Scientist: The target is bacterial 6-carboxy-5,6,7,8-tetrahydropterin synthase, with this sequence: MILSTRRYRFAAAHVLANPALPDDENRRIYGKCANPNGHGHDYGLEVTVTGTVDPVTGSIVPQELLDSIVRERVLDRLSHRMLNADPLFADRVPTAENIALAVRESLEKPLEDAAGVRLVNVRVVETPRNFFDHGEAP

The starting minibinder is: NDGVKEVTYVFEDGRVTVTILDEDDNEQEYSAPIDGGTLYFEKAYDPDDPDTVILEDLDGNEATAKKI

Computed backbone of the complex, before any changes:
Amino acid sequence: MILSTRRYRFAAAHVLANPALPDDENRRIYGKCANPNGHGHDYGLEVTVTGTVDPVTGSIVPQELLDSIVRERVLDRLSHRMLNADPLFADRVPTAENIALAVRESLEKPLEDAAGVRLVNVRVVETPRNFFDHGEAP
Amino acid sequence: NDGVKEVTYVFEDGRVTVTILDEDDNEQEYSAPIDGGTLYFEKAYDPDDPDTVILEDLDGNEATAKKI
């Protein structure tokens, strides 16, 4: 299996809060992320795809095509924004885990339809010690 | 962001506070005033000249955060 991984970055804000809890309890549980005006991160994003090597180009997918799909479907949508306001997070809190799920949902069909590749993994990196994969390692 | 491990932001009381964690685990904090609920994020940071961080909002308007 031939894999291709591309790395991206975006900055975004979120509020992590359980609406069933008082504000003081949310602040205690979530810390800075419970701030109602928002807490933000520079996120890392890794997108791993697989496909057939094109015998003419020698690659699974043109990098510019992959980058354009990720930019249009993910980066332009999420960057510099409050994630809680996006419909992707209407029914789920924008934790790093849920961001990875939402990114996968946003990319899987466009990658298959426009680039003929299968999405293998999405990794979202929120801090050096926290990264969240949705998919499988090779 | 060469030499930077993590950047975080707190938006509160008409200010953004930016915390930069470098690869040696040193933290530095920067602050700028902001209007309303405008979200600002790091645009430019030079670890060899660390007195300020240039921020931008969604529309590309810049703010300069100064070390606290």

All structures and effects on binding here are computed, not measured.

What happens when binder Phe11, in the first strand, is mutated to Gln?

Colleague: Phe11 to Gln is computed to be very unfavorable. Phe11 rests against target Gly38, and its backbone hydrogen bonds to target Asn35 and Gly38. Gln keeps none of this and only grazes target Asn37, while binder Tyr9 loses its backbone bond to target His39. The ring may help seat this end of the strand against the target loop.

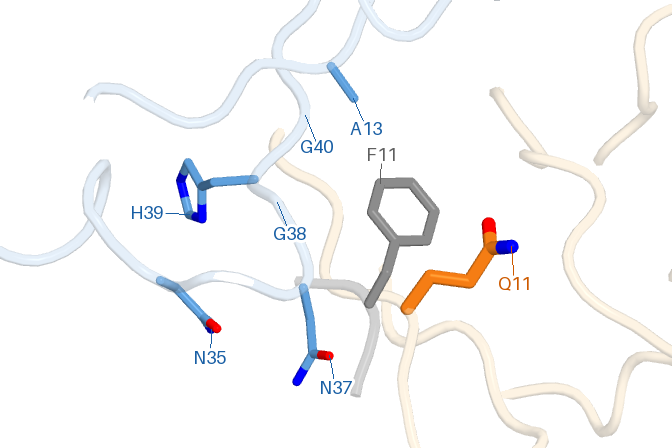
Binder Phe11 to Gln, with the old side chain in gray, the new one in orange, and target residues including Asn35, Asn37 and Gly38 in blue. Throughout, dashed lines are the polar contacts of just the one model drawn; a bond that most other predictions lack is treated as absent in the text.

Scientist: What about Phe11 to His?

Colleague: That candidate is expected to be a much weaker binder. His lies against target Asn37 and keeps the backbone pairing with Gly38, but the bond to Asn35 goes, as does the one from binder Tyr9 to target His39. A new salt bridge between binder Asp25 and target Arg129 does not compensate. A smaller, more polar ring seems a poor substitute for Phe.

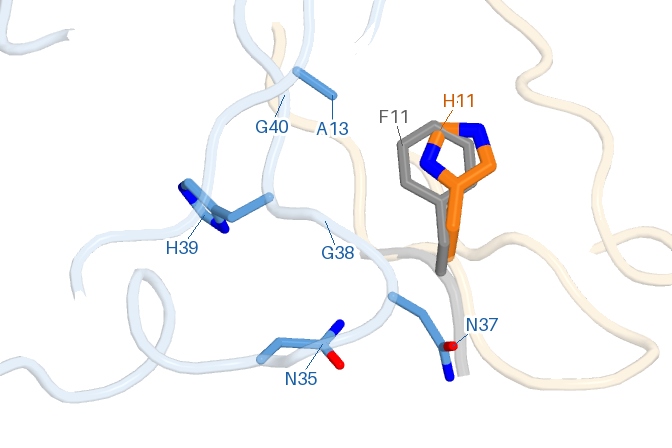
Binder Phe11 to His, beside target Asn35, Asn37, Gly38 and His39.

Scientist: And Lys5 to Asn, earlier in that strand?

Colleague: The predicted effect is negative. Lys5 leans on target Pro128, whereas Asn only brushes target Arg9, and the backbone bond from binder Tyr9 to target His39 is lost. The long hydrocarbon stem of Lys probably suits the proline ring better than a short amide does.

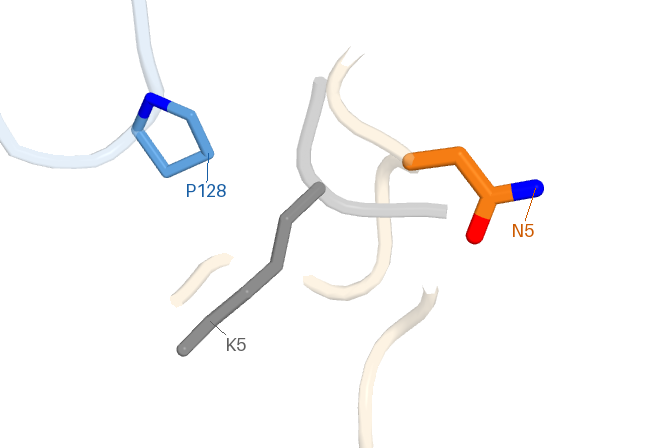
Binder Lys5 to Asn, with target Pro128.

Scientist: How does Leu39 to Gln, in a binder loop, fare?

Colleague: It is predicted to destabilize the complex substantially. Leu39 nestles against target Ala13, Arg81 and Met82, and Gln retains only Met82, although binder Glu56 picks up contact with target His80. Alanine, methionine and the stem of arginine offer a largely nonpolar surface, which likely favors a branched hydrocarbon over an amide that needs hydrogen bond partners.

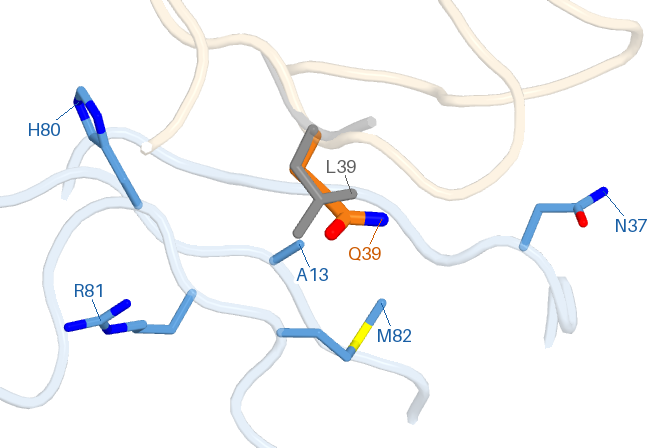
Binder Leu39 to Gln, near target Ala13, His80, Arg81 and Met82.

Scientist: What does Glu6 to Tyr do in the binder's first strand?

Colleague: This mutation is expected to reduce affinity. Glu6 lies across target Thr127 and Pro128, while Tyr touches only Pro128. The rigid ring may be less able than the flexible Glu to fit against both at once.

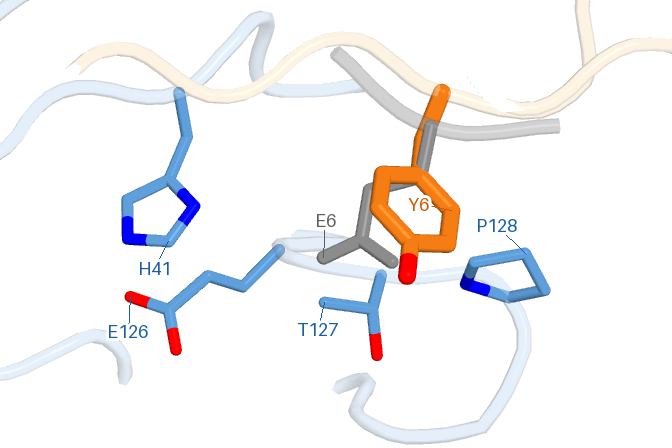
Binder Glu6 to Tyr, alongside target Glu126, Thr127 and Pro128.

Scientist: And Glu6 to Leu?

Colleague: The predicted effect is strongly negative. Leu keeps target Thr127 and gives up Pro128, while binder Phe11 gains contact with target His39. Spanning both residues again appears to matter, though the contacts do not explain why Leu costs more than Tyr.

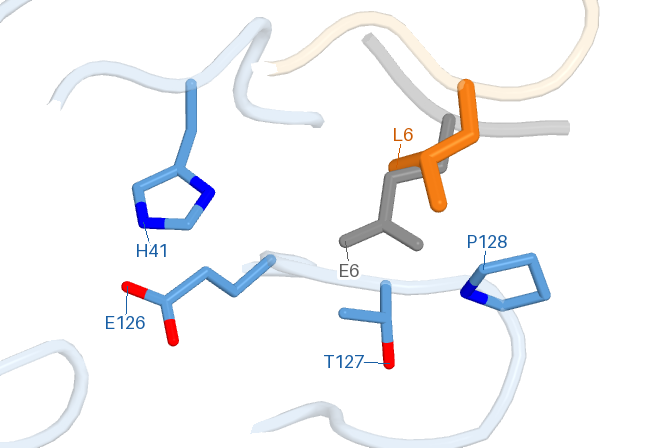
Binder Glu6 to Leu, alongside target His41, Thr127 and Pro128.

Scientist: What comes of binder Phe11 to Val?

Colleague: It is computed to be highly unfavorable. The binder cannot be placed on the target with any certainty, so there are no new contacts to interpret. A short, branched side chain may fail to support the backbone bonds to target Asn35 and Gly38 that form with Phe.

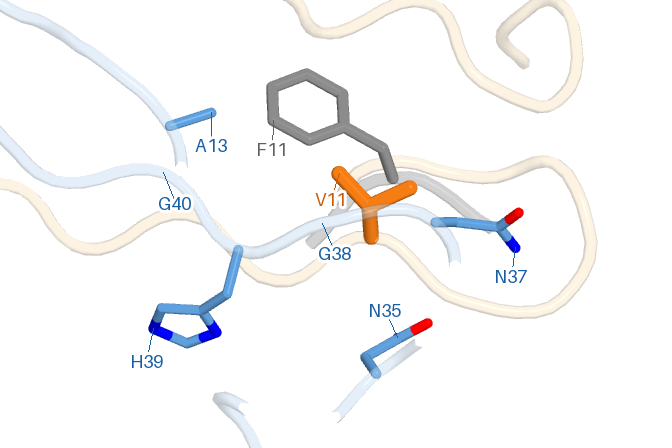
Binder Phe11 to Val, with target Ala13, Asn35, Asn37 and Gly38.

Scientist: In the binder's fourth strand, what about Phe41 to Leu?

Colleague: Expect a far weaker binder, according to the prediction. Phe41 covers target Ala11, Ala12, Ala13 and His80, and Leu misses Ala13. Binder Tyr9 also loses its backbone bond to target His39, and binder Phe11 comes away from target Gly38, touching His39 instead. Binder Glu42 gains a backbone bond to target His80. Hydrophobic character alone seems insufficient, perhaps because these small alanines leave room for a broad, flat ring.

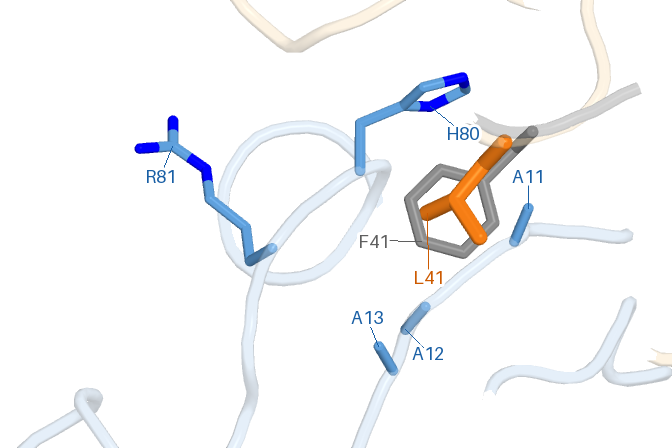
Binder Phe41 to Leu, against target Ala11, Ala12, Ala13 and His80.

Scientist: How about Tyr9 to Trp, in the binder's first strand?

Colleague: That is predicted to destabilize the complex severely. Tyr9 makes backbone hydrogen bonds to target His39 and Gly40, lies along Gly40, His41 and Asp42, and hydrogen bonds to Asp42 through its side chain. With Trp, no reliable binding arrangement emerges. Trp is bulkier and lacks the hydroxyl, and either difference could be responsible.

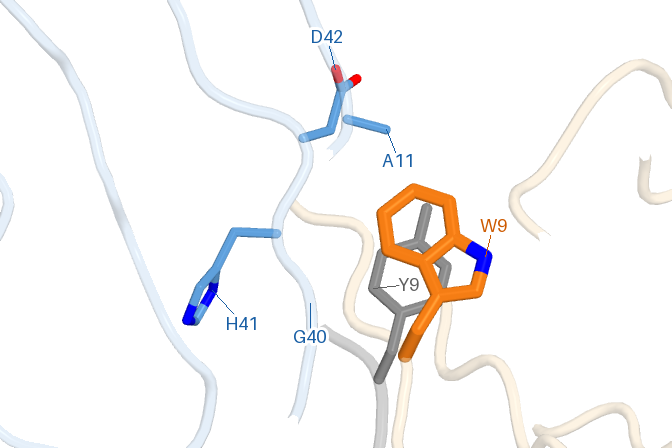
Binder Tyr9 to Trp, with target Ala11, Gly40, His41 and Asp42.

Scientist: What is the result of binder Phe41 to Tyr?

Colleague: It is expected to reduce affinity sharply. Tyr still touches target Ala11, Ala12 and His80, and adds hydrogen bonds to the backbone of Ala13 and Arg81. However, it no longer packs against Ala13, and binder Leu39 loses both Ala13 and Arg81. The hydroxyl appears to disturb a snug nonpolar cluster at a cost that its new bonds cannot repay.

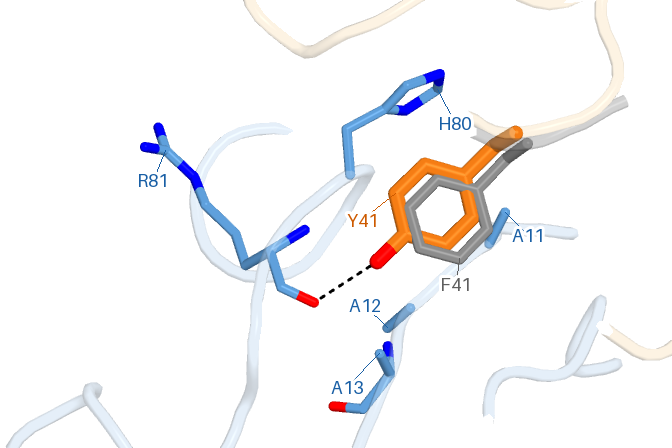
Binder Phe41 to Tyr, among target Ala11, Ala12, Ala13, His80 and Arg81.

Scientist: And Leu58 to Val, in a binder loop?

Colleague: The predicted effect is about neutral, so the starting sequence remains the working design. Val contacts target His80 and Arg81 just as Leu does, suggesting that a smaller hydrophobic residue suffices. The backbone bond from binder Tyr9 to target His39 disappears here too, so its loss alone is unlikely to explain the earlier setbacks.

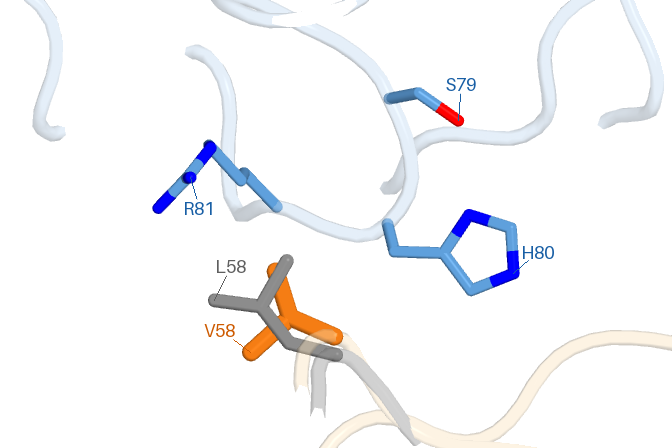
Binder Leu58 to Val, next to target Ser79, His80 and Arg81.

Scientist: What does Val10 to Gln do in the binder's first strand?

Colleague: It is expected to enhance affinity, and this candidate becomes the working design. Val10 only skims target Asn35, Gly38 and His39. Gln settles against Asn35 and hydrogen bonds to His39 and to the backbone of target Lys32. Its longer side chain, ending in an amide that can both donate and accept hydrogen bonds, seems to reach polar partners that Val cannot use.

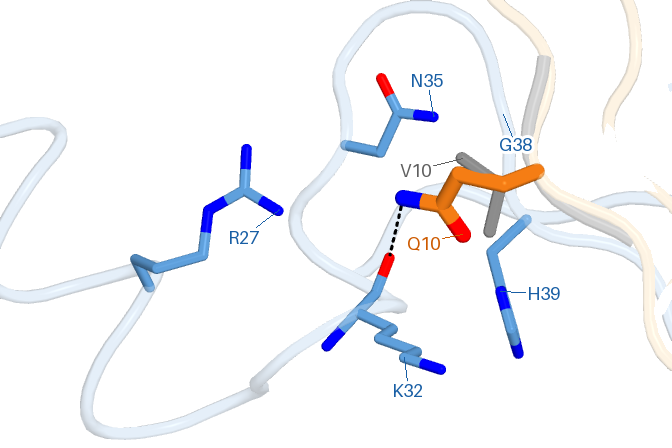
Binder Val10 to Gln, with target Lys32, Asn35, Gly38 and His39.

Scientist: With Gln10 in place, what about binder Glu6 to Arg?

Colleague: That mutation is computed to be strongly unfavorable. Glu6 touches target Thr127 in the working design, but Arg finds no lasting partner and the binder moves on the target. Binder Gln10 loses its bond to target Lys32, and binder Phe11 loses contact with target Asn37. Either the added length or the reversed charge could be the cause.

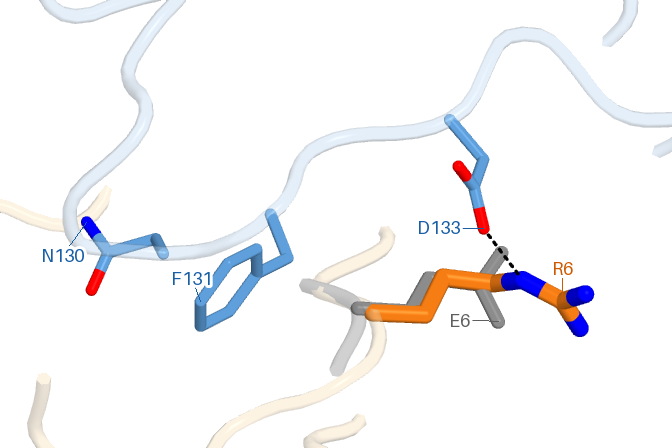
Binder Glu6 to Arg, with the old binder overlaid on the new pose, near target Asn130, Phe131 and Asp133.

Scientist: How does Glu42 to Val, in the binder's fourth strand, turn out?

Colleague: Predicted affinity is essentially unchanged, and the mutation is not kept. Binder Glu42 sits near target Asp42, putting two negative charges together. Val removes that pairing but makes no consistent contact itself. Binder Gln10 gains a hydrogen bond to target Asn35 and packing against His39, without evident benefit.

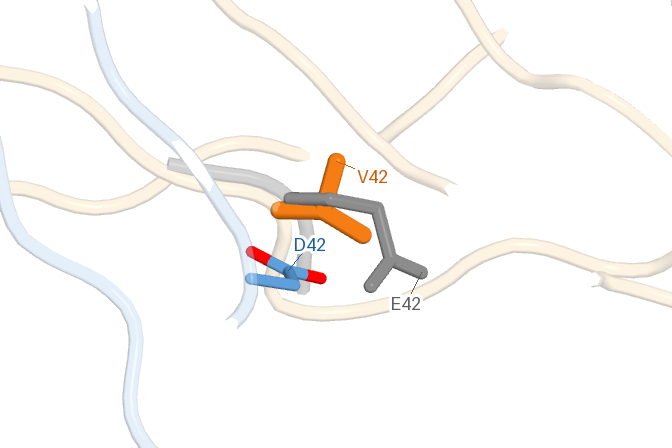
Binder Glu42 to Val, opposite target Asp42.

Scientist: And next door, binder Phe41 to Asp?

Colleague: This candidate is expected to be a much weaker binder. Asp touches target Ala11 and His80 and hydrogen bonds to His80, which also gains a backbone bond from binder Glu56. Contact with target Ala12 and Ala13 is lost. A small charged group probably covers this nonpolar patch poorly and pays a price for shedding water.

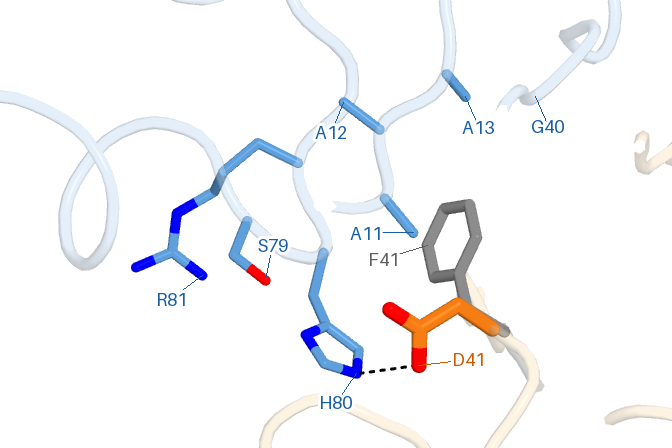
Binder Phe41 to Asp, with target Ala11, Ala12, Ala13 and His80.

Scientist: What about binder Glu42 to Trp?

Colleague: It is computed to be roughly neutral, so the working design keeps Glu. Trp removes the like charge near target Asp42 but makes only glancing contact with it. As with Val, taking away the negative charge seems insufficient, and the bulk adds little.

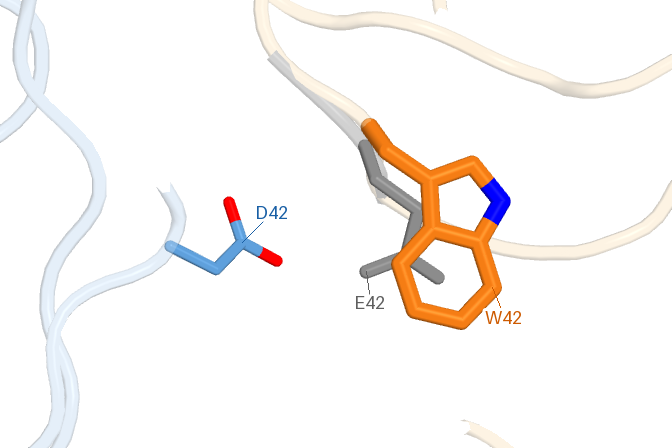
Binder Glu42 to Trp, opposite target Asp42.

Scientist: And binder Glu42 to Arg?

Colleague: It is predicted to stabilize the complex, and Arg42 joins Gln10 in the working design. Arg turns the like-charge pairing with target Asp42 into a salt bridge, although it also comes near the positive target Arg9. Since Val and Trp make little difference, the gain probably comes from the new attraction more than from relieving repulsion.

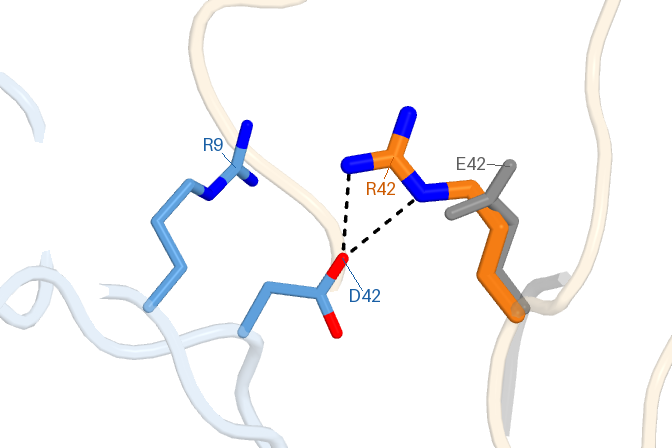
Binder Glu42 to Arg, with target Arg9 and Asp42.

Scientist: On that background, what does binder Phe11 to Lys do?

Colleague: The predicted effect is negative and large, so Phe stays. In the working design, Phe11 contacts target Ala13, Asn37 and Gly38 and makes backbone bonds to Asn35 and Gly38. With Lys the binder is repositioned, and the new residue merely grazes target Met1. Binder Glu6 leaves target Pro128, binder Gln10 loses its bond to target Lys32, and binder Arg42 moves away from target Arg9. A flexible, charged chain apparently cannot anchor the strand as the ring does.

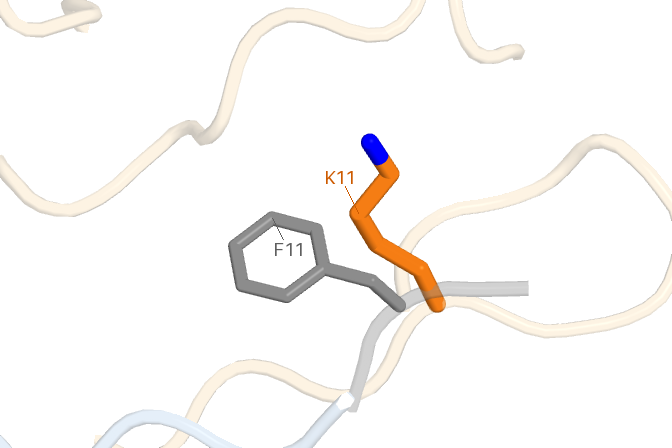
Binder Phe11 to Lys, with the old binder overlaid on the new pose.

Scientist: Which design is best overall?

Colleague: The one carrying Val10 to Gln and Glu42 to Arg is expected to be a stronger binder than the start, and its interface is predicted with confidence. Its sequence is: NDGVKEVTYQFEDGRVTVTILDEDDNEQEYSAPIDGGTLYFRKAYDPDDPDTVILEDLDGNEATAKKI

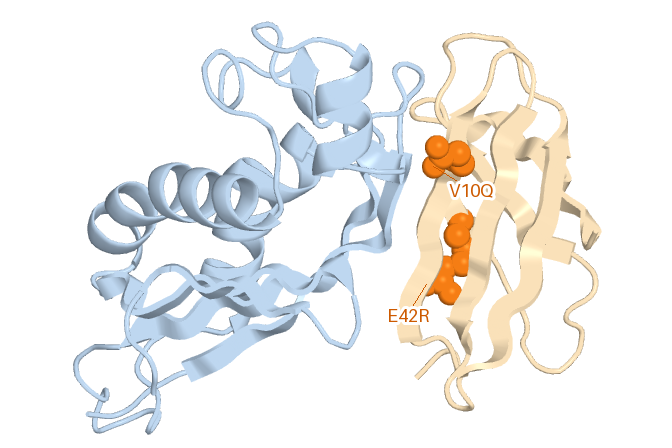
The whole final complex, with the target in pale blue, the binder in pale orange, and the side chains from Val10 to Gln and Glu42 to Arg as orange spheres.

Scientist: So what does this target want from a binder?

Colleague: The predictions favor a strand whose backbone pairs with the target, through binder Val7, Tyr9 and Phe11 against target Asp42, Gly40 and Gly38. Along that strand they favor Tyr at 9, Phe at 11, and Gln at 10 to reach target Lys32 and His39. Binder Glu6, by target Thr127 and Pro128, is preferred to every replacement tried, and binder Lys5 is preferred to Asn.

They also favor nonpolar cover for target Ala11 through Ala13 and His80 through Met82, supplied by binder Phe41, Leu39 and either Leu or Val at 58. At binder position 42, they favor Arg to pair with target Asp42. The final model also has binder Asp2 forming a salt bridge with target Arg9 and binder Thr8 touching target His39, though no mutation tests either.

The predictions argue against resizing the three aromatic residues or adding polarity at binder positions 11, 39 and 41, even when new hydrogen bonds result. The computed gains come from preserving that packing and giving neighboring, underused positions a matching polar or charged side chain.